Fitting a minibinder to a T9SS type A sorting domain-containing protein

How can a helical binder grip a patch of strands and loops where positive charges, threonine hydroxyls and hydrophobic side chains lie side by side? Any polar group it buries gives up water and needs a new partner. An 87-residue minibinder faces this problem on a T9SS type A sorting domain-containing protein from Ilyomonas limi.

Target sequence: MSWRYVKPDSVSVTQVPASKLTAPLSYSNNTFSIYPNPATAVLHIQNSGKATFILTDQSGKRLLTKTIEGNGDLNVANVPAGAYYITNATTKTTQKIVITK

Starting binder: SLDFAEKIAKELGNKEALRIVEKAKKAGSIDEDDAGNLIVNIIDSMEEKGIKDKELMKDLVRDLGKIAGMDPETTKVYEDLAEDALS

Here is the predicted structure of the unmutated complex.
Amino acid sequence: MSWRYVKPDSVSVTQVPASKLTAPLSYSNNTFSIYPNPATAVLHIQNSGKATFILTDQSGKRLLTKTIEGNGDLNVANVPAGAYYITNATTKTTQKIVITK
Amino acid sequence: SLDFAEKIAKELGNKEALRIVEKAKKAGSIDEDDAGNLIVNIIDSMEEKGIKDKELMKDLVRDLGKIAGMDPETTKVYEDLAEDALS
């Protein structure tokens, strides 16, 4: 019994209630969507409400910030190719993005 | 004021912050995106150099937020960033 609940990680589902309905990311309402990924010049951000977004490199340096209400764009044309993080500073949620040239 | 921001950017040697300040002084205004980018560039430079003058940085954030027309919630986001980075 208990091992099923401990599910391991090896049991893909893992149970957690919140249900197993892992609703689509956009449905969890404290997250945002970004595209394209990889991006080249512009990152499109889909968000509900007003929030400040920050692009951070892997060392923690804050490269760009923008306050967006609803959907908006972030110009990354001058950001070097690499892996980065984008954070909604209001909800403290973070996503990884790759920038290519 | 922008002169305050310019003085800090020059002392830190942050070229991107200086570019933003010079653009804003030539235009006679600074928009919210440029103000935010100026703030985070200065925070990063202070953090990199180990300068922990968070109250100076919070004062700069409030000044720039006022000049750029930021609402209080957005200004507080940047104040909190300064507090977290320079503590």
């Amino acid at each position: 019994m208990s091992w099923r609940y401990v599910k391991p990680d090896s049991v893909s589902v893992t149970q957690v209630p919140a249900s197993k309905l892992t609703a689509p990311l956009s449905y969890s309402n404290n997250t945002f969507s970004i595209y394209p990924n990889p991006a080249t010049a512009v990152l499109h951000i889909q968000n509900s409400g007003k929030a400040t977004f920050i692009l951070t490199d892997q060392s923690g340096k804050r490269l760009l910030t923008k306050t967006i209400e609803g959907n908006g764009d972030l110009n990354v044309a001058n950001v070097p190719a690499g892996a980065y993080y984008i954070t909604n500073a209001t909800t403290k949620t973070t996503q990884k993005i790759v920038i290519t040239k | 004021s922008l002169d305050f921001a310019e003085k800090i950017a020059k002392e830190l040697g942050n070229k991107e912050a200086l570019r933003i300040v010079e653009k804003a002084k030539k235009a006679g205004s600074i928009d919210e995106d440029d103000a935010g980018n100026l703030i985070v560039n200065i925070i990063d430079s202070m953090e990199e150099k180990g300068i922990k003058d968070k109250e100076l940085m919070k004062d700069l954030v409030r000044d720039l937020g006022k000049i750029a027309g930021m609402d209080p919630e957005t200004t507080k986001v940047y104040e909190d960033l300064a507090e977290d980075a320079l503590s």

All structures and binding outcomes here come from computation, not experiment. Each trial alters the current lead, the best design so far, and residues belong to the binder unless marked as the target's.

1. Problem: True or false: with Thr74 to Glu, predicted binding falls below that of the starting design. Solution: False; it stays about the same. On helix 5, Glu74 keeps threonine's contact with target Thr67 and adds a hydrogen bond, but Glu32 loses its hold on that residue. The effects may cancel, and Thr74 stays.

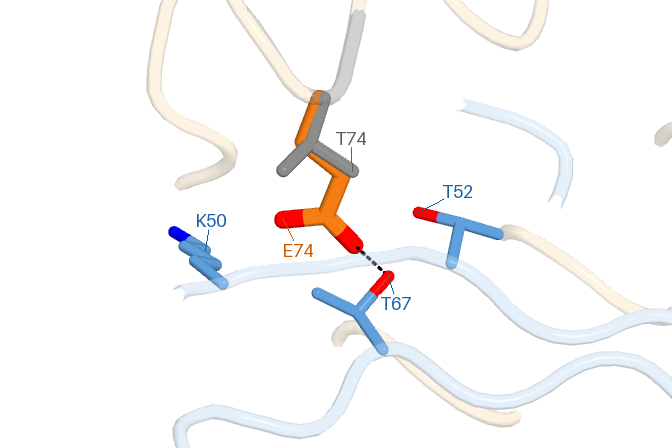
Thr74 to Glu near target Lys50, Thr52 and Thr67, with the old binder overlaid on the new pose (old side chain gray, new orange, target residues blue). These views use one predicted model apiece and draw its polar contacts as dashes; the text follows the consensus of the predictions, so the two can differ.

2. Problem: Is Val40 to Gln predicted to strengthen or weaken binding? Solution: It is predicted to weaken it greatly. Val40, on helix 3, rests against target Arg62 and Thr65, whereas the variant has no reliable placement. A longer, polar side chain probably fits this spot poorly.

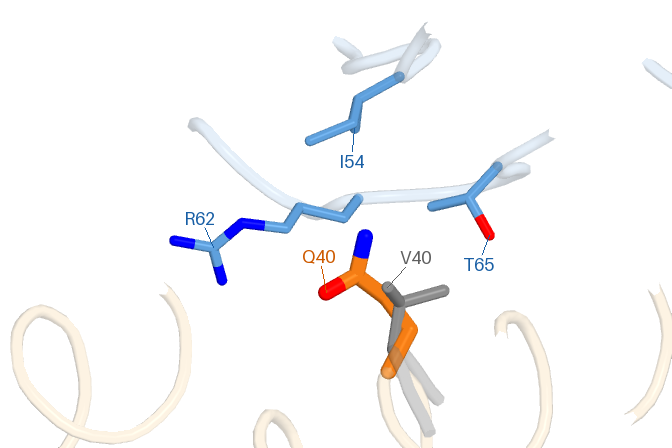
Val40 to Gln, with target Ile54, Arg62 and Thr65.

3. Problem: Does Val40 to Met raise, lower or preserve predicted binding? Solution: It lowers it. Methionine keeps valine's partners and also reaches target Leu63 and Leu64, but Glu32 loses its hydrogen bond to target Thr67. The extra length may disturb how helix 3 sits.

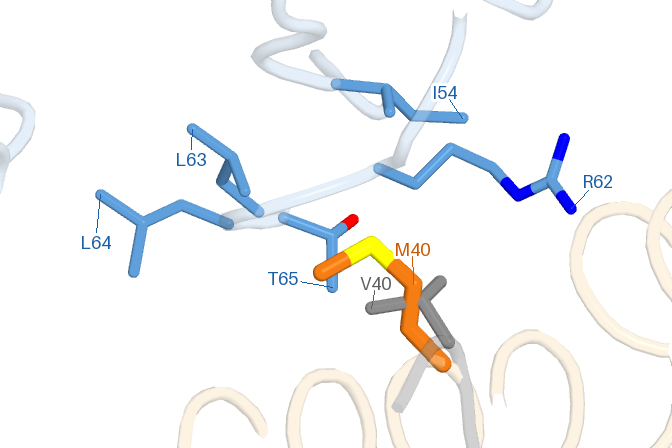
Val40 to Met, with target Ile54 and Arg62 through Thr65.

4. Problem: True or false: with Asp33 to Trp, the binder is expected to bind less well than the current lead. Solution: True, by a wide margin. Asp33, on helix 3, forms a salt bridge with target Lys66, and with tryptophan no dependable complex emerges. Lost charge, added bulk or both could be responsible.

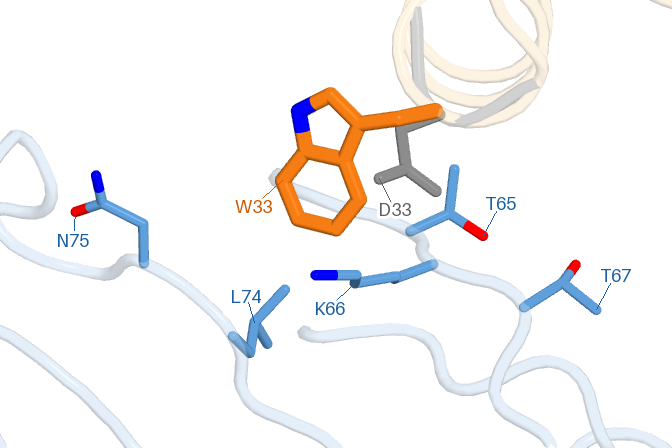
Asp33 to Trp, overlaid on the earlier pose, near target Thr65, Lys66 and Thr67.

5. Problem: Is Gly65 to Ala expected to strengthen or weaken binding? Solution: Predicted binding strengthens, and this variant becomes the current lead. Neither residue makes a lasting target contact from this helix 4 position, so contacts cannot explain the gain. Alanine favors helices more than glycine does and may steady the fold.

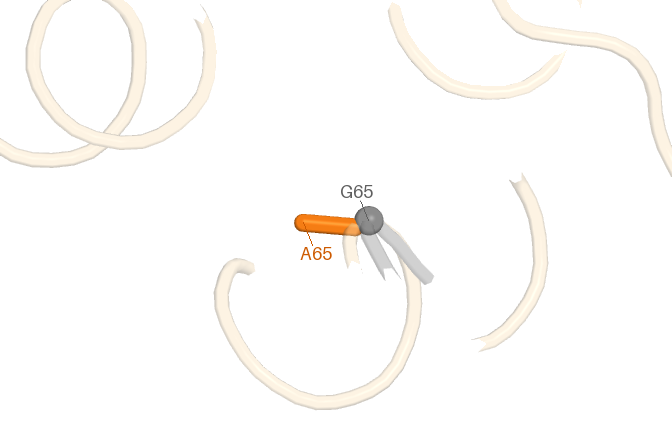
Gly65 to Ala, with no target residue near enough to draw.

6. Problem: Does Asp44 to Asn raise, lower or preserve modelled binding? Solution: It raises it, and Asn44 is carried forward. On helix 3, Asp44 lies against target Lys61 and Arg62, forming a salt bridge and a backbone hydrogen bond with the latter. Asn44 gives up the packing and salt bridge but hydrogen-bonds to both the backbone and side chain of target Arg62. Asp33 also gains a bond to the backbone of target Thr67. A neutral amide may be easier to bury here than a carboxylate.

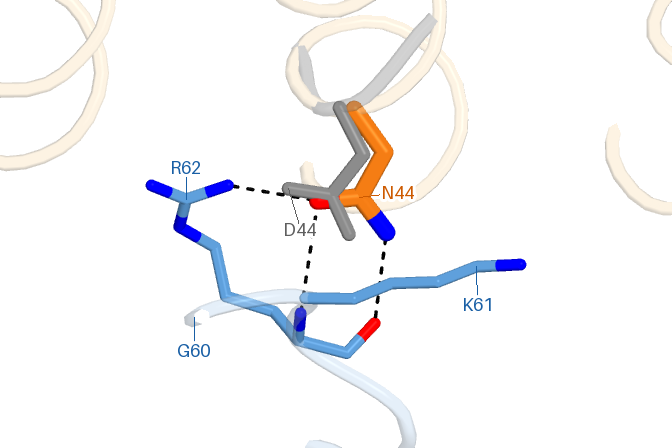
Asp44 to Asn, with target Gly60, Lys61 and Arg62.

7. Problem: True or false: with Tyr78 to Pro, predicted binding falls short of the current lead's. Solution: True, far short. Tyr78, on helix 5, lies against target Thr52 and Thr65 and hydrogen-bonds to the latter. The variant cannot be placed with confidence, plausibly because proline removes the ring and hydroxyl and may also distort the helix.

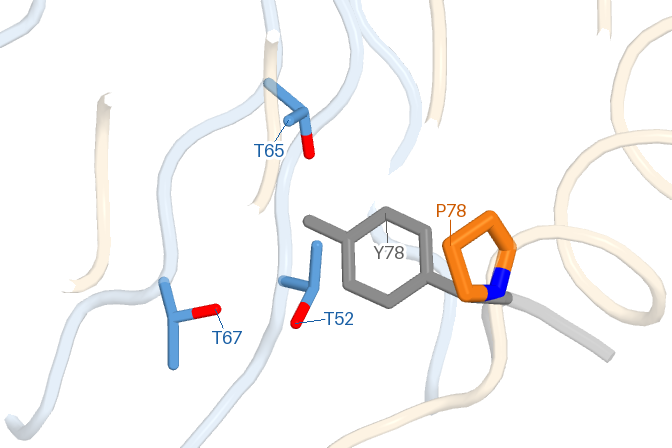
Tyr78 to Pro, with target Thr52, Thr65 and Thr67.

8. Problem: Is Tyr78 to Leu predicted to strengthen or weaken binding? Solution: It is predicted to weaken it sharply. Leucine holds none of tyrosine's contacts, and Asp33 trades its backbone bond with target Thr67 for a salt bridge with target Lys66. Since leucine suits helices, the missing ring and hydroxyl are the likelier cause of both losses at this position.

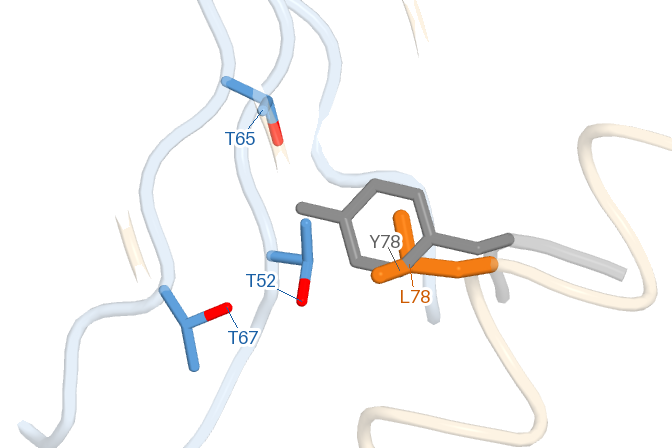
Tyr78 to Leu, with target Thr52, Thr65 and Thr67.

9. Problem: Does Glu47 to Asp raise, lower or preserve computed binding? Solution: It lowers it. Either acid forms a salt bridge from helix 3 to target Arg62, and Glu48 even gains one with target Lys61. The contacts leave the decline unexplained, though the shorter side chain may meet the arginine less comfortably.

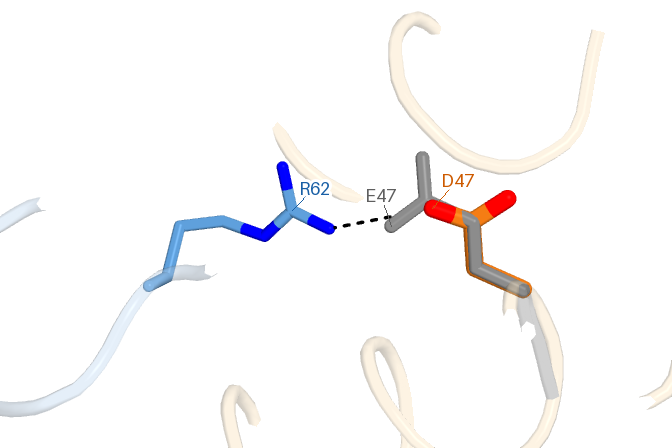
Glu47 to Asp near target Arg62, with the old binder overlaid on the new pose.

10. Problem: True or false: with Asn44 to Trp, the binder is modelled as binding less well than the current lead. Solution: True, much less well. Both hydrogen bonds to target Arg62 disappear, tryptophan leans on target Lys61, and the binder shifts position. The large ring apparently cannot stand in for the small amide.

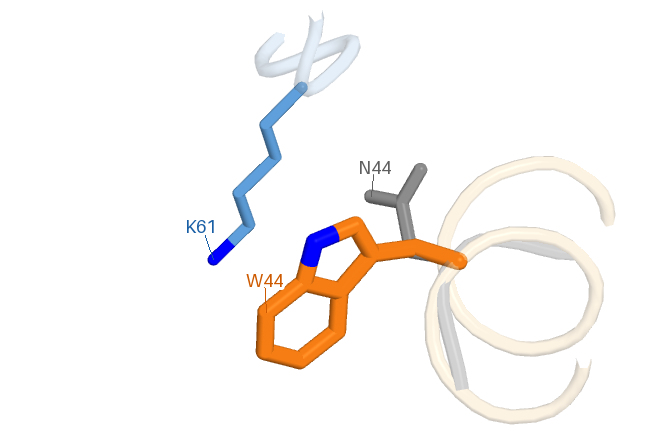
Asn44 to Trp near target Lys61, with the old binder overlaid on the new pose.

11. Problem: Is Leu38 to Ala expected to strengthen or weaken binding? Solution: It is expected to strengthen it, so Ala38 joins the current lead. Although on helix 3, neither side chain steadily touches the target. Contacts offer no explanation, but a smaller residue might let the binder's helices settle differently.

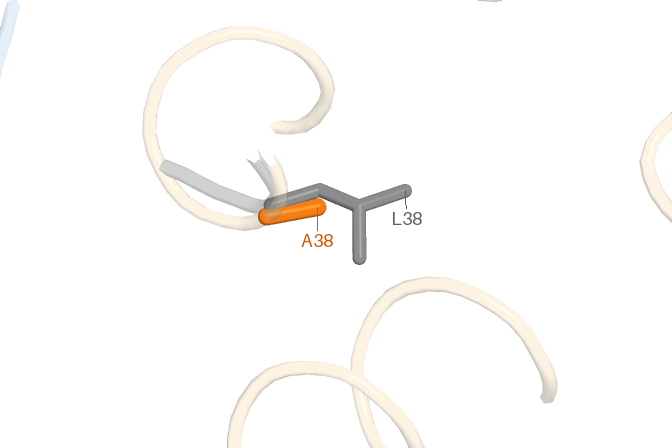
Leu38 to Ala, with no target residue near enough to draw.

12. Problem: Does Glu48 to Tyr raise, lower or preserve predicted binding? Solution: It roughly preserves it, and the current lead stands. Glu48, on helix 3, only grazes target Lys61, and tyrosine finds no steady partner, which suggests a peripheral position.

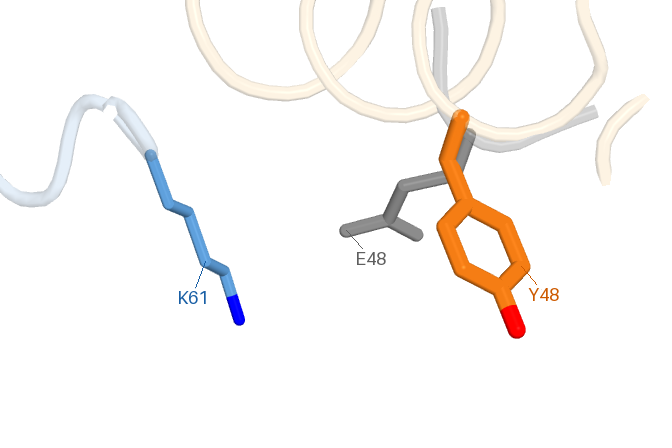
Glu48 to Tyr, with target Lys61.

13. Problem: True or false: with Ala85 to Val, computed binding drops below the current lead's. Solution: False; it is about equal, and Ala85 stays. On helix 5, valine presses against target Arg62, which alanine merely brushes, but Leu81 loses contact with target Ile54. One contact seems to replace another.

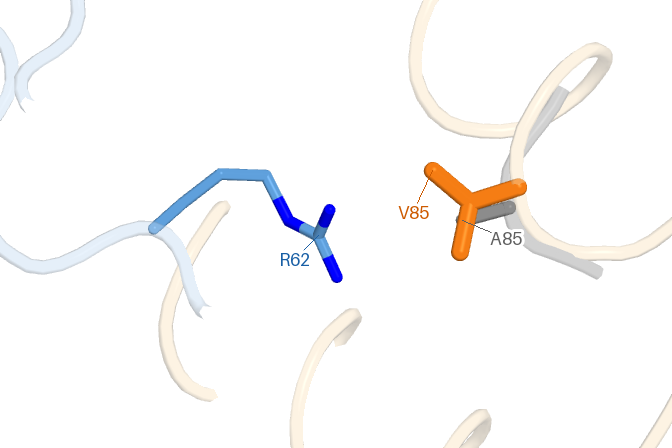
Ala85 to Val, with target Arg62.

14. Problem: Is Val40 to Phe predicted to strengthen or weaken binding? Solution: It is predicted to weaken it severely. The ring adds target Ile54 and Leu64 to valine's partners. However, Glu32 and Asn37 lose their packing against target Thr67 and Thr65 respectively, and Asn44 loses a hydrogen bond to target Arg62. Bulk here seems to loosen contacts along helix 3.

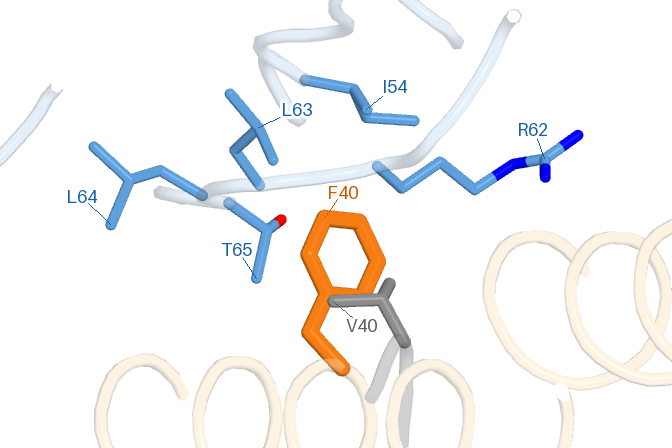
Val40 to Phe, with target Ile54 and Arg62 through Thr65.

15. Problem: Does Glu32 to Tyr raise, lower or preserve modelled binding? Solution: It lowers it greatly. Both residues touch target Thr67 from helix 3, so contacts do not account for the drop. Glutamate's negative charge may matter beside this lysine-rich surface.

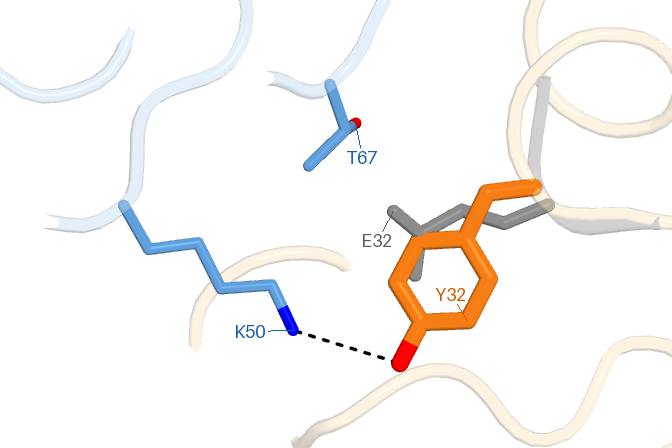
Glu32 to Tyr near target Lys50 and Thr67, with the old binder overlaid on the new pose.

16. Problem: True or false: with Asn44 to Tyr, the binder is expected to bind less well than the current lead. Solution: True, far less well. Tyrosine exchanges the hydrogen bonds with target Arg62 for contact with target Lys61. Glu47 also loses its salt bridge, although Val77 gains contact with target Ala89. As with tryptophan, packing seems a poor trade for well-placed hydrogen bonds.

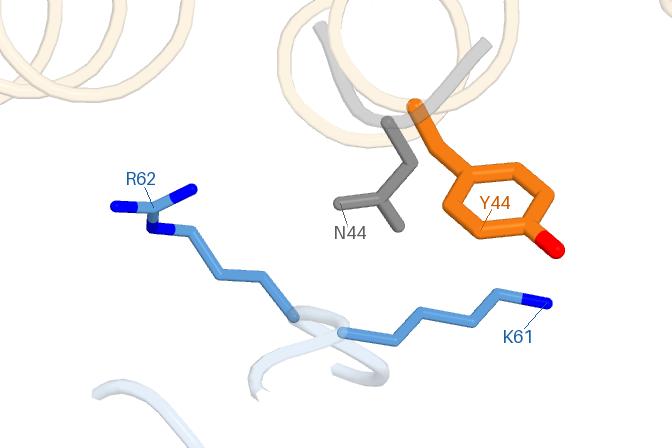
Asn44 to Tyr, with target Lys61 and Arg62.

17. Problem: Is Glu73 to Ala predicted to strengthen or weaken binding? Solution: Neither; predicted binding stays about the same, and Glu73 remains. On helix 5, glutamate only skims target Thr90 and alanine has no lasting contact, so there is probably little to lose.

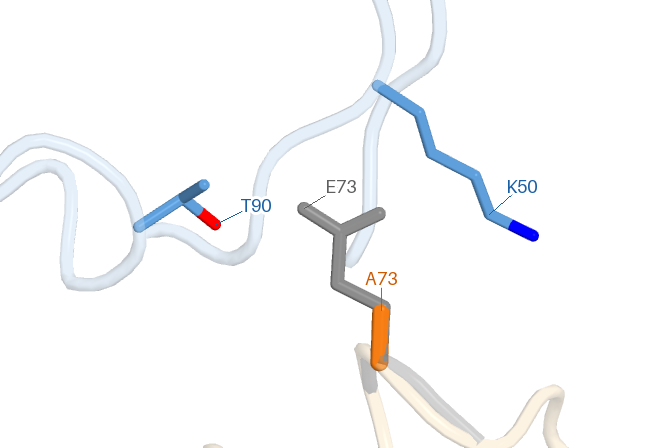
Glu73 to Ala, with target Lys50 and Thr90.

18. Problem: Does Val40 to Tyr raise, lower or preserve computed binding? Solution: It lowers it steeply. Tyrosine keeps valine's partners, reaches target Leu63 and Leu64, and hydrogen-bonds to the former's backbone. Yet Glu32 and Asn37 again lose their packing against the target threonines. Gln, Met, Phe and Tyr all extend farther than valine, which points to size as their shared difficulty.

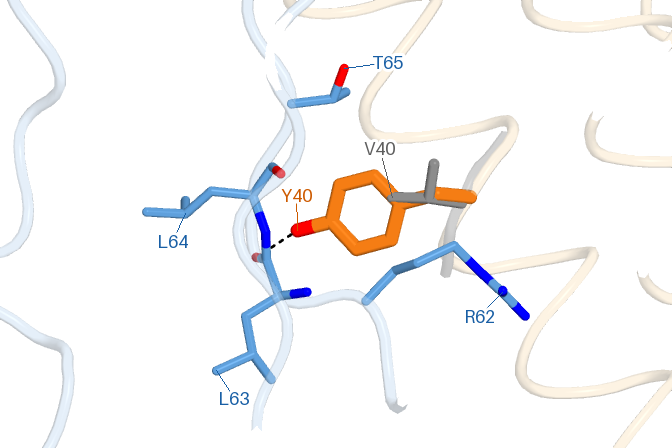
Val40 to Tyr, with target Arg62 through Thr65.

The best design comes from trial 11 and combines Gly65 to Ala, Asp44 to Asn and Leu38 to Ala. It is predicted to bind far better than the start, and its interface is modelled with confidence.

Final binder: SLDFAEKIAKELGNKEALRIVEKAKKAGSIDEDDAGNAIVNIINSMEEKGIKDKELMKDLVRDLAKIAGMDPETTKVYEDLAEDALS

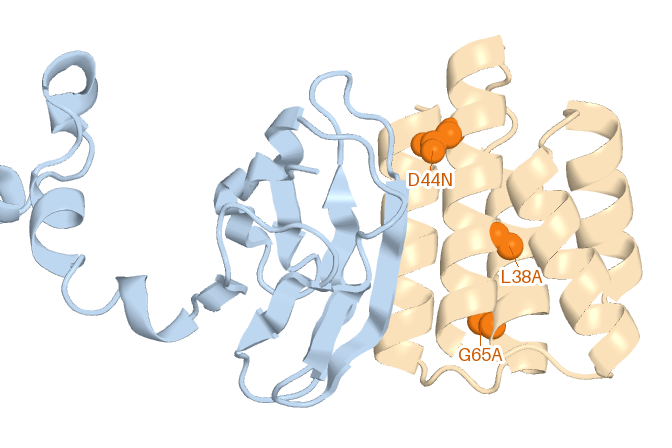
The final complex, with the target pale blue, the binder pale orange and the side chains that differ from the start as orange spheres.

The predictions favor a binder that lays helices 3 and 5 against the target's strands. They call for compact, hydrophobic Val40 against target Arg62 and Thr65, a small hydrogen-bonding amide at Asn44, and the longer acid Glu47 beside target Arg62. They also favor Tyr78's ring and hydroxyl at target Thr52 and Thr65, and the acids Glu32 and Asp33 near target Lys66 and Thr67. Asn37, Asp71, Val77 and Leu81 complete the modelled interface, though no trial tests them. Away from the contact surface, alanine is preferred at binder positions 38 and 65.

The substitutions to avoid are longer side chains at binder position 40, aromatic rings at 32, 33 or 44, a shorter acid at 47, and proline or leucine at 78. On this target, extra contacts at one position tend to bring no predicted benefit when they displace contacts elsewhere.